Engineer: The target is an ABM domain-containing protein: MAIGGLVRLVPKPGAEAELLERVRDIVEDVRGEPGNVVAYVLRDDANPDDVLMFELFADDAAIAAHRAAPHSHEKGPKIAALLAKPMESQFVETRESLG

The starting nanobody, numbered sequentially, is: EVQLVESGGGLVQPGGSLRLSCAASGRTLLIPAMAWFRQAPGQEREFVAGIDWNGDTILYADSVRGRFTNSRDNSKNTLYLQMNSLRAEDTAVYYCAAELGLWNFVSPEEESYSYWGQGTLVTVSS

This is the structural model for those sequences.
Amino acid sequence: MAIGGLVRLVPKPGAEAELLERVRDIVEDVRGEPGNVVAYVLRDDANPDDVLMFELFADDAAIAAHRAAPHSHEKGPKIAALLAKPMESQFVETRESLG
Amino acid sequence: EVQLVESGGGLVQPGGSLRLSCAASGRTLLIPAMAWFRQAPGQEREFVAGIDWNGDTILYADSVRGRFTNSRDNSKNTLYLQMNSLRAEDTAVYYCAAELGLWNFVSPEEESYSYWGQGTLVTVSS
Repeated sequence: MAIGGLVRLVPKPGAEAELLERVRDIVEDVRGEPGNVVAYVLRDDANPDDVLMFELFADDAAIAAHRAAPHSHEKGPKIAALLAKPMESQFVETRESLG
Repeated sequence: EVQLVESGGGLVQPGGSLRLSCAASGRTLLIPAMAWFRQAPGQEREFVAGIDWNGDTILYADSVRGRFTNSRDNSKNTLYLQMNSLRAEDTAVYYCAAELGLWNFVSPEEESYSYWGQGTLVTVSS
């Protein structure tokens, strides 16, 4: 059972393009994490300047490693500085079993 | 579900020190940041200090910077607030706050936190 979330990033006025670029960059690093199942950068049609991330991880240990990863420490603060408000997260788990 | 329980409040003289603790239980692995807020009588709740999961980002309200130290011990799932050089203005109920999430962030905004302790009273008076 994979666990993860949908994360909404709302840019400061004028920071929209830079935010998208930086999120695309860090998501490439996330996809390289051993415990990452998927990572996507998404567009919200109703709020097209917002950036959404959808991420799933294999288990709790994978999430802990994700938070401790060098790219999280190195790139995360620069992304946070571009936001108009704190990241909004909705925690999710898969209901499906692959068997 | 996450549960937060504060302790360590009490009566202290101006210039004194006090250490607050907040014990977290439940799904604590998913807590990327924890914070302290306080509420004095007749006042709105205000941000005091926050710290992320790995201790890289530590924020303080200007009114407490240099006097308060925020820290955490992840092996015990416990947040600490060391309060030094206490003043009468520090008298308040102190609350521990947390939110679940995937990314490491700290917020001074009360609205960013869904999980709150019941509070611990700190009284600074001579």

Analyst: All structures here, and all verdicts on whether a change strengthens, weakens or maintains binding, are computed rather than measured.

Engineer: What does L to F at position 29, in the binder's CDR1, do?

Analyst: It is expected to hurt. The leucine rests against target D60, with a backbone hydrogen bond to target R67. The variant has no reliable pose, so excess bulk is only a possible explanation.

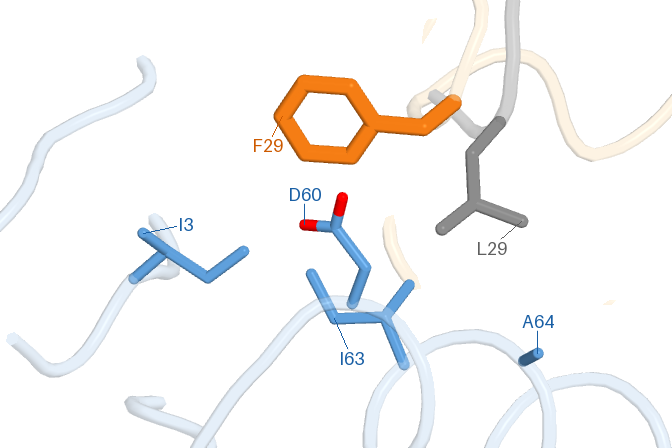
L to F at position 29, with the old side chain gray, the new one orange, and target I3, D60, I63 and A64 blue. Only one of the repeated predictions is pictured each time, with dashes for its possible hydrogen bonds; the description keeps to bonds found in a majority of the models.

Engineer: And L to N at position 102, in CDR3?

Analyst: That is also expected to hurt. The leucine lies over target G4, G5 and I63. The variant cannot be placed confidently, but a polar amide probably suits this nonpolar patch poorly.

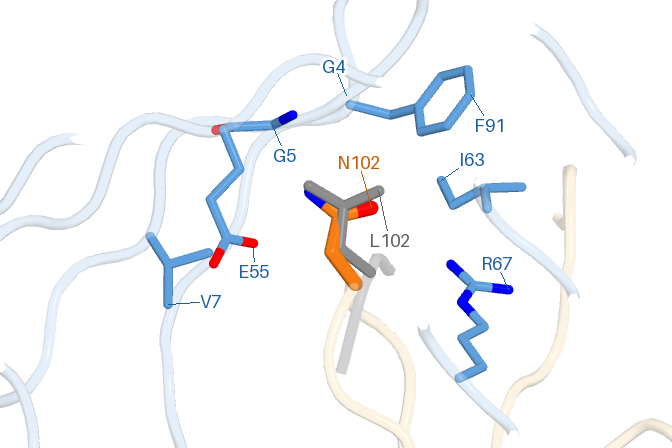
L to N at position 102, with target G4, G5, I63 and F91.

Engineer: What about D to P at position 56, in CDR2?

Analyst: Little difference is expected, so the starting design remains the incumbent. Aspartate hydrogen-bonds to target H73, whereas proline leans against it, and binder F105 gains contact with target A80. That hydrogen bond seems replaceable.

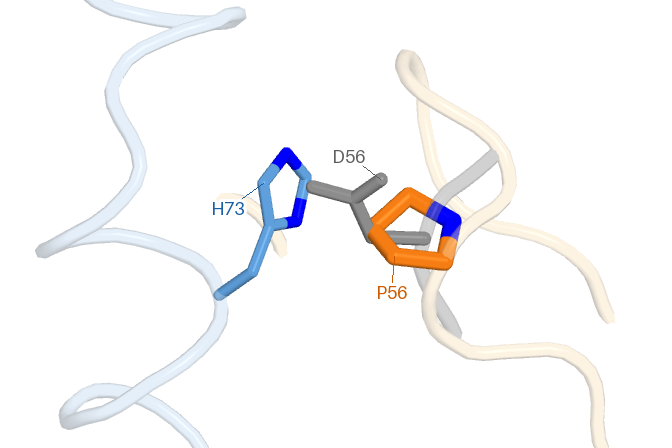
D to P at position 56 beside target H73, with the old binder overlaid on the new pose.

Engineer: How does L to V at position 30, in CDR1, fare?

Analyst: Valine is expected to hurt. Leucine touches target I63 and F91, and its backbone bonds to target R67. The new binding geometry is uncertain, though a shorter side chain branching near the backbone may fit less well.

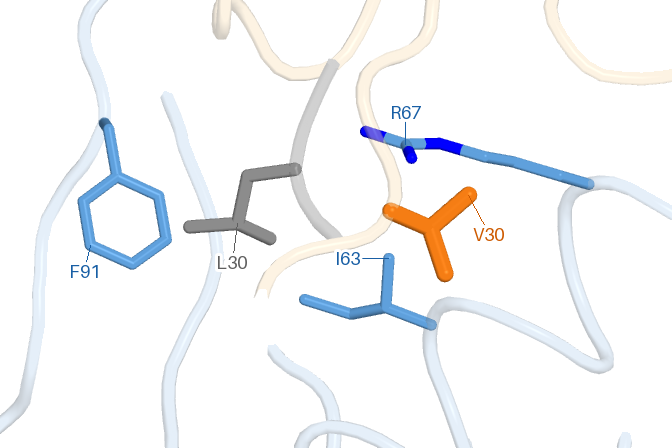
L to V at position 30, overlaid on the earlier pose, with target I63, R67 and F91.

Engineer: Back at CDR2, what of D to R at position 56?

Analyst: This replacement is expected to hurt. Aspartate bonds to target H73, while arginine yields no dependable pose. Since proline is tolerated, arginine's length or positive charge is a likelier cause than removing that bond.

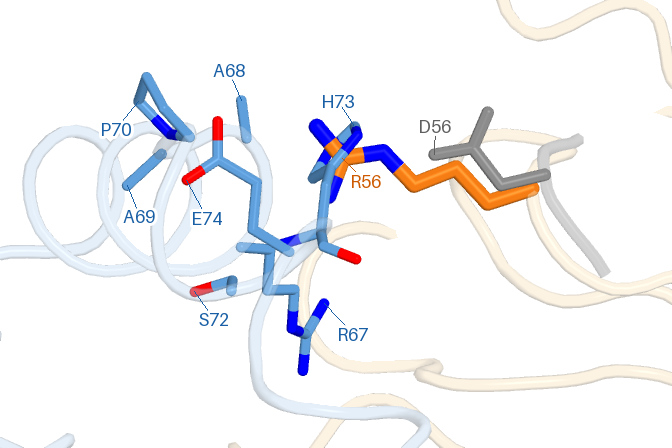
D to R at position 56, overlaid on the earlier pose, with target R67, H73 and E74.

Engineer: What happens with R to W at position 27, in CDR1?

Analyst: It is expected to hurt. Arginine forms a salt bridge with target E93, which neutral tryptophan cannot do. That is a plausible cause, although the variant's contacts are unresolved.

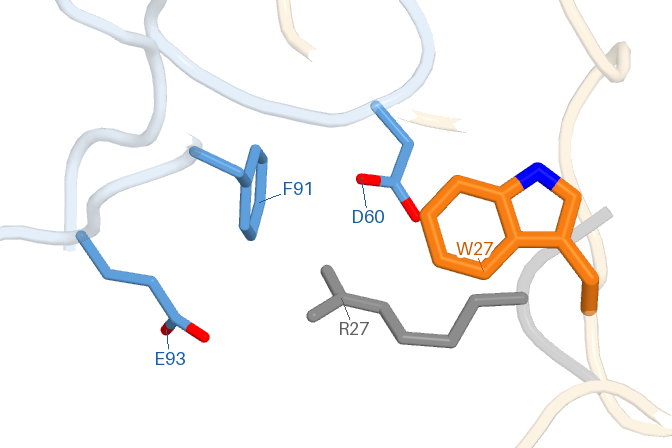
R to W at position 27, overlaid on the earlier pose, with target D60, F91 and E93.

Engineer: And L to Q at position 30?

Analyst: Glutamine is expected to hurt. No trustworthy pose emerges, but its polar tip presumably substitutes poorly for leucine against hydrophobic target I63 and F91.

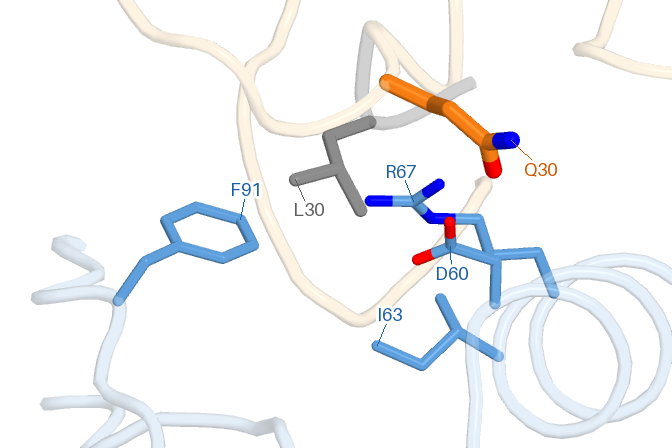
L to Q at position 30, with target D60, I63, R67 and F91.

Engineer: What about L to G at position 30?

Analyst: This too is expected to hurt. Glycine removes the side chain that reaches target I63 and F91, and it may loosen the loop. How this variant sits is unclear.

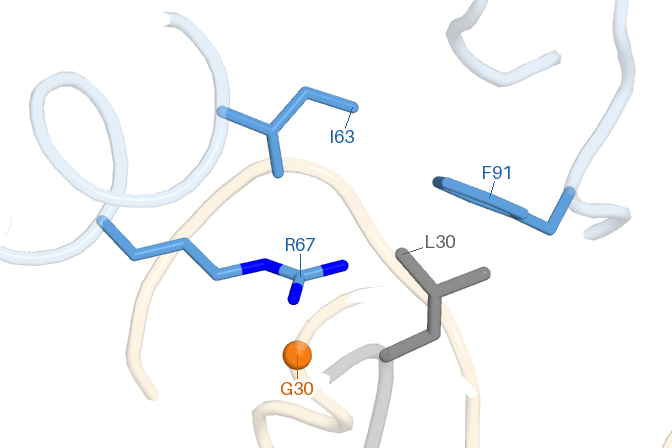
L to G at position 30, with target I63, R67 and F91.

Engineer: In CDR3, how does G to Y at position 101 fare?

Analyst: The replacement is expected to hurt. Glycine's backbone hydrogen-bonds to target R67, and the variant has no convincing placement. The loop may need glycine's flexibility or lack room for a ring.

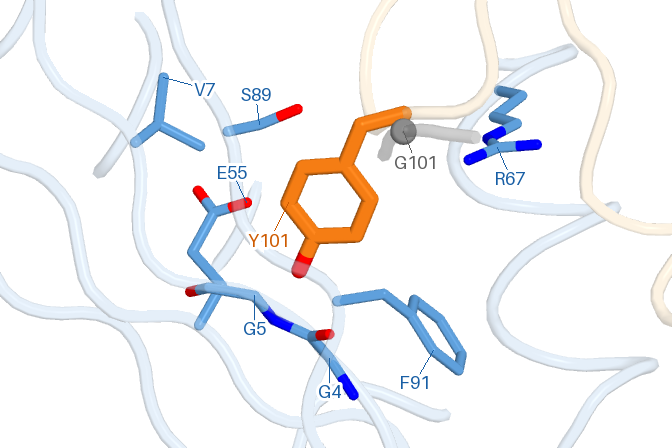
G to Y at position 101, with target G4, G5, E55, R67 and F91.

Engineer: What does P to Q at position 32, in CDR1, do?

Analyst: It is expected to help, and this variant becomes the incumbent. Both residues only graze target R67, but binder N54 gains a hydrogen bond to that residue's backbone. The benefit may be indirect, with the loops settling differently without the rigid proline.

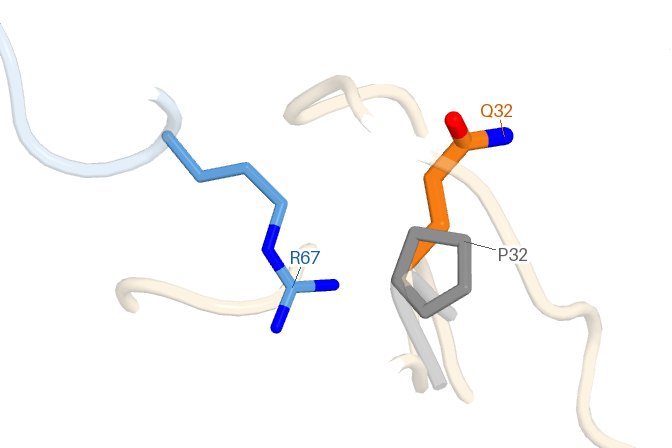
P to Q at position 32, beside target R67.

Engineer: On that design, what about F to Y at position 105, in CDR3?

Analyst: Tyrosine is expected to help and is carried forward. The ring's contact shifts from target A80 to P86. Binder R27 regains a salt bridge with target E93 and binder L29 picks up target A61 and A64, while binder L30 loses its backbone bond to target R67. The added hydroxyl may favor a different seating of the interface.

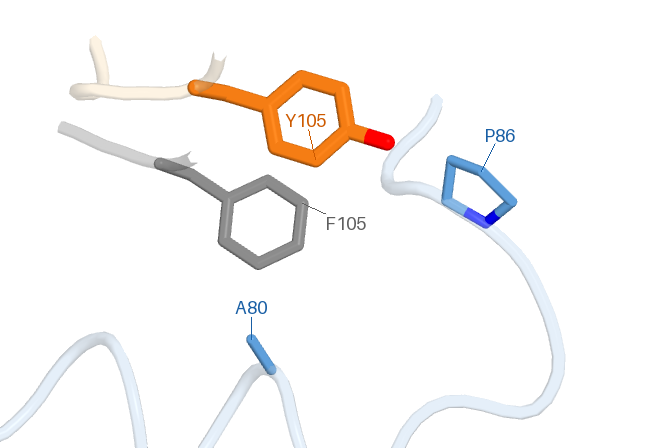
F to Y at position 105, with target A80 and P86.

Engineer: And W to D at position 103, in the same loop?

Analyst: That is expected to hurt. Tryptophan nestles against target I26, M53 and H66 and hydrogen-bonds to E55; aspartate offers only a hydrogen bond to H66. Binder R27 also loses a salt bridge with target D60, and binder L29 leaves target A61 and A64. A small charged group apparently cannot fill this largely hydrophobic site.

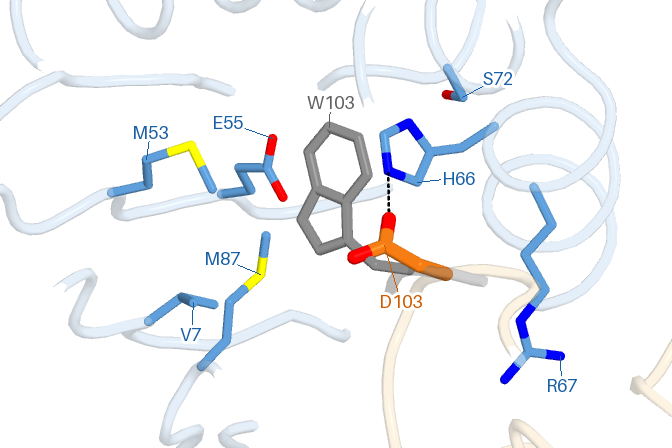
W to D at position 103, with target M53, E55, H66 and M87.

Engineer: How does N to G at position 54, in CDR2, turn out?

Analyst: Glycine is expected to help, so it joins the incumbent. Asparagine bonds to the backbone of target R67 and touches A68, whereas glycine merely brushes target H73. Binder D56, however, now reaches target P77. Perhaps a smaller, more flexible residue lets its neighbors fit better.

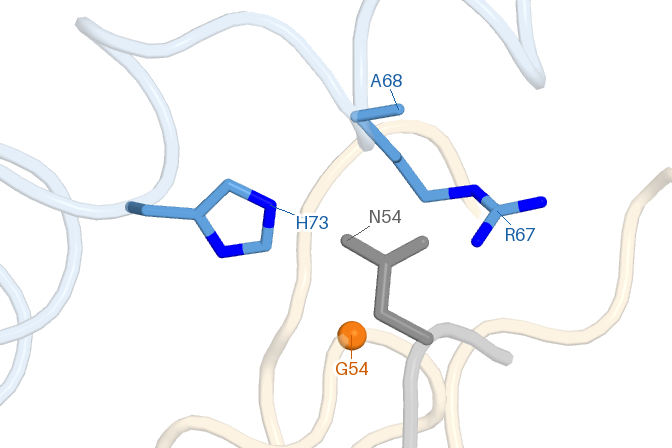
N to G at position 54, with target R67, A68 and H73.

Engineer: What of L to R at position 100, in CDR3?

Analyst: It is expected to hurt badly. Both side chains touch target F91, but contacts elsewhere shift. Binder L29, W53 and W103 gain target I63, R67 and I79, respectively, while binder R27 and L30 lose target D60 and binder L29 loses target A64. Those trades do not clearly explain so large a drop, though placing a charge at a hydrophobic contact may be costly.

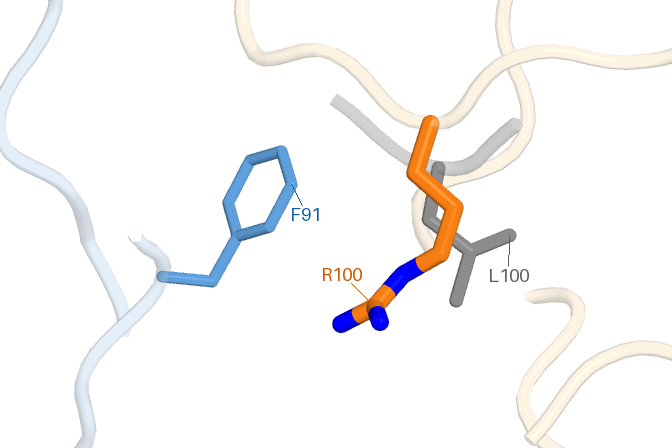
L to R at position 100, beside target F91.

Engineer: And L to R at position 102?

Analyst: Arginine is expected to hurt greatly here too. By this round, the leucine fits against target G4, G5, F57, I63 and F91, with a backbone bond to H66. The variant lacks a credible pose; a long, charged side chain probably cannot occupy that nonpolar hollow.

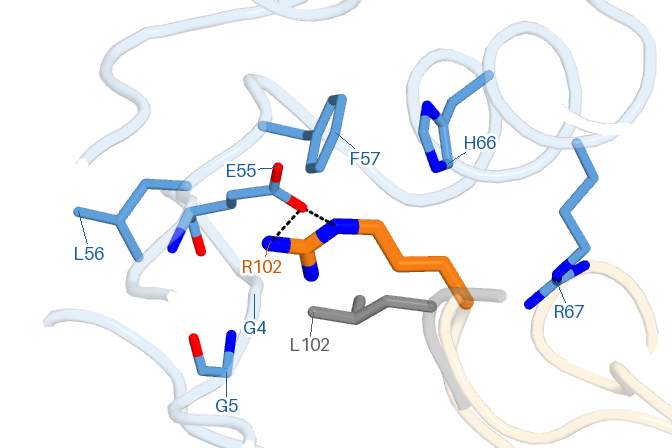
L to R at position 102, with target G4, G5, F57 and H66.

Engineer: What does L to A at position 29 do?

Analyst: It is expected to hurt. Alanine keeps the contact with target D60 and the backbone bond to R67, but loses A64. Since phenylalanine also fares worse, leucine's intermediate size seems to suit this spot.

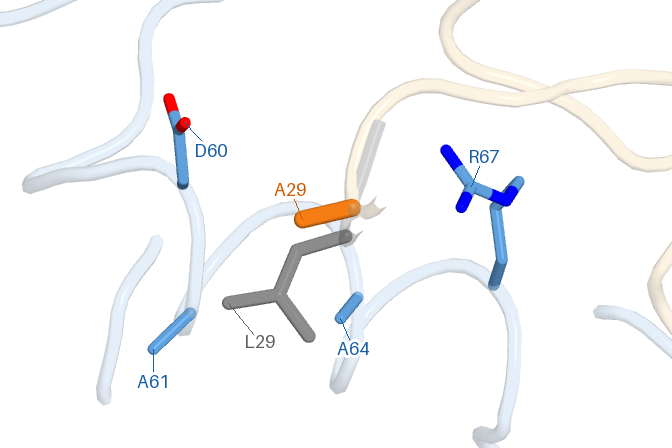
L to A at position 29, with target D60, A61, A64 and R67.

Engineer: How about N to E at position 104, in CDR3?

Analyst: This one is expected to hurt severely. Glutamate still lies against target R67 but loses asparagine's hydrogen bond to its backbone. Binder L29 also loses target A64, and binder D56 its packing against target H73 and P77. The site may need a hydrogen-bond donor, which glutamate's side chain lacks, more than a charge opposite to arginine's.

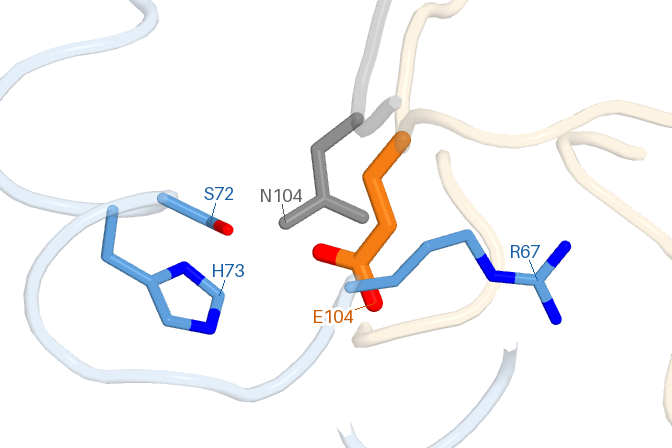
N to E at position 104, with target R67, S72 and H73.

Engineer: And L to I at position 30?

Analyst: Isoleucine is expected to hurt. It keeps target D60 and I63 and adds F91, but binder W103 loses packing against target V30, E55 and H66. The altered branching may gain a local contact at the expense of CDR3's fit.

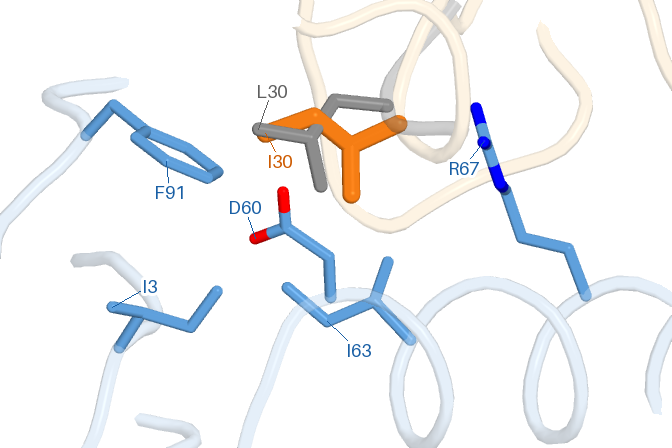
L to I at position 30, with target D60, I63, R67 and F91.

Engineer: Which design is best overall?

Analyst: The one combining P to Q at position 32, F to Y at position 105 and N to G at position 54. Together they are expected to help greatly relative to the start, and the predicted interface is moderately confident.

Its sequence is: EVQLVESGGGLVQPGGSLRLSCAASGRTLLIQAMAWFRQAPGQEREFVAGIDWGGDTILYADSVRGRFTNSRDNSKNTLYLQMNSLRAEDTAVYYCAAELGLWNYVSPEEESYSYWGQGTLVTVSS

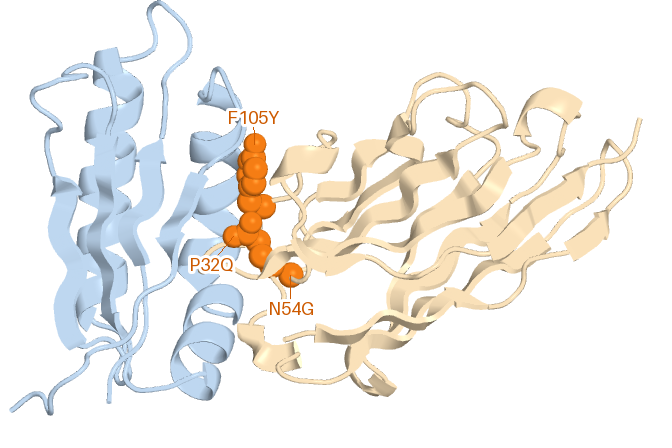
The whole final complex, with the target pale blue, the binder pale orange, and side chains that differ from the start as orange spheres.

Engineer: What does this target want from a binder?

Analyst: The predictions favor a hydrophobic core in CDR3. Binder L100 meets target F91, binder L102 covers target G4, G5, F57, I63 and F91, and binder W103 fills the site around target I26, V30, M53 and M87 while bonding to E55. Beside these, they favor side chains that can hydrogen-bond to the target's backbone: binder N104 to target R67, and binder Y105 to target M87, with its ring against A80 and P86.

In CDR1, they favor arginine at 27 for salt bridges to target D60 and E93, and leucines at 29 and 30 along the helix bearing target D60, I63 and A64. Glutamine at binder position 32 and glycine at 54 and 101 are also preferred, possibly for the loop shapes they allow.

They argue against arginine at binder positions 56, 100 and 102, asparagine at 102, acidic side chains at 103 and 104, and bulky rings at 27, 29 and 101. Shrinking either CDR1 leucine is also disfavored, and at position 30 even isoleucine is expected to hurt.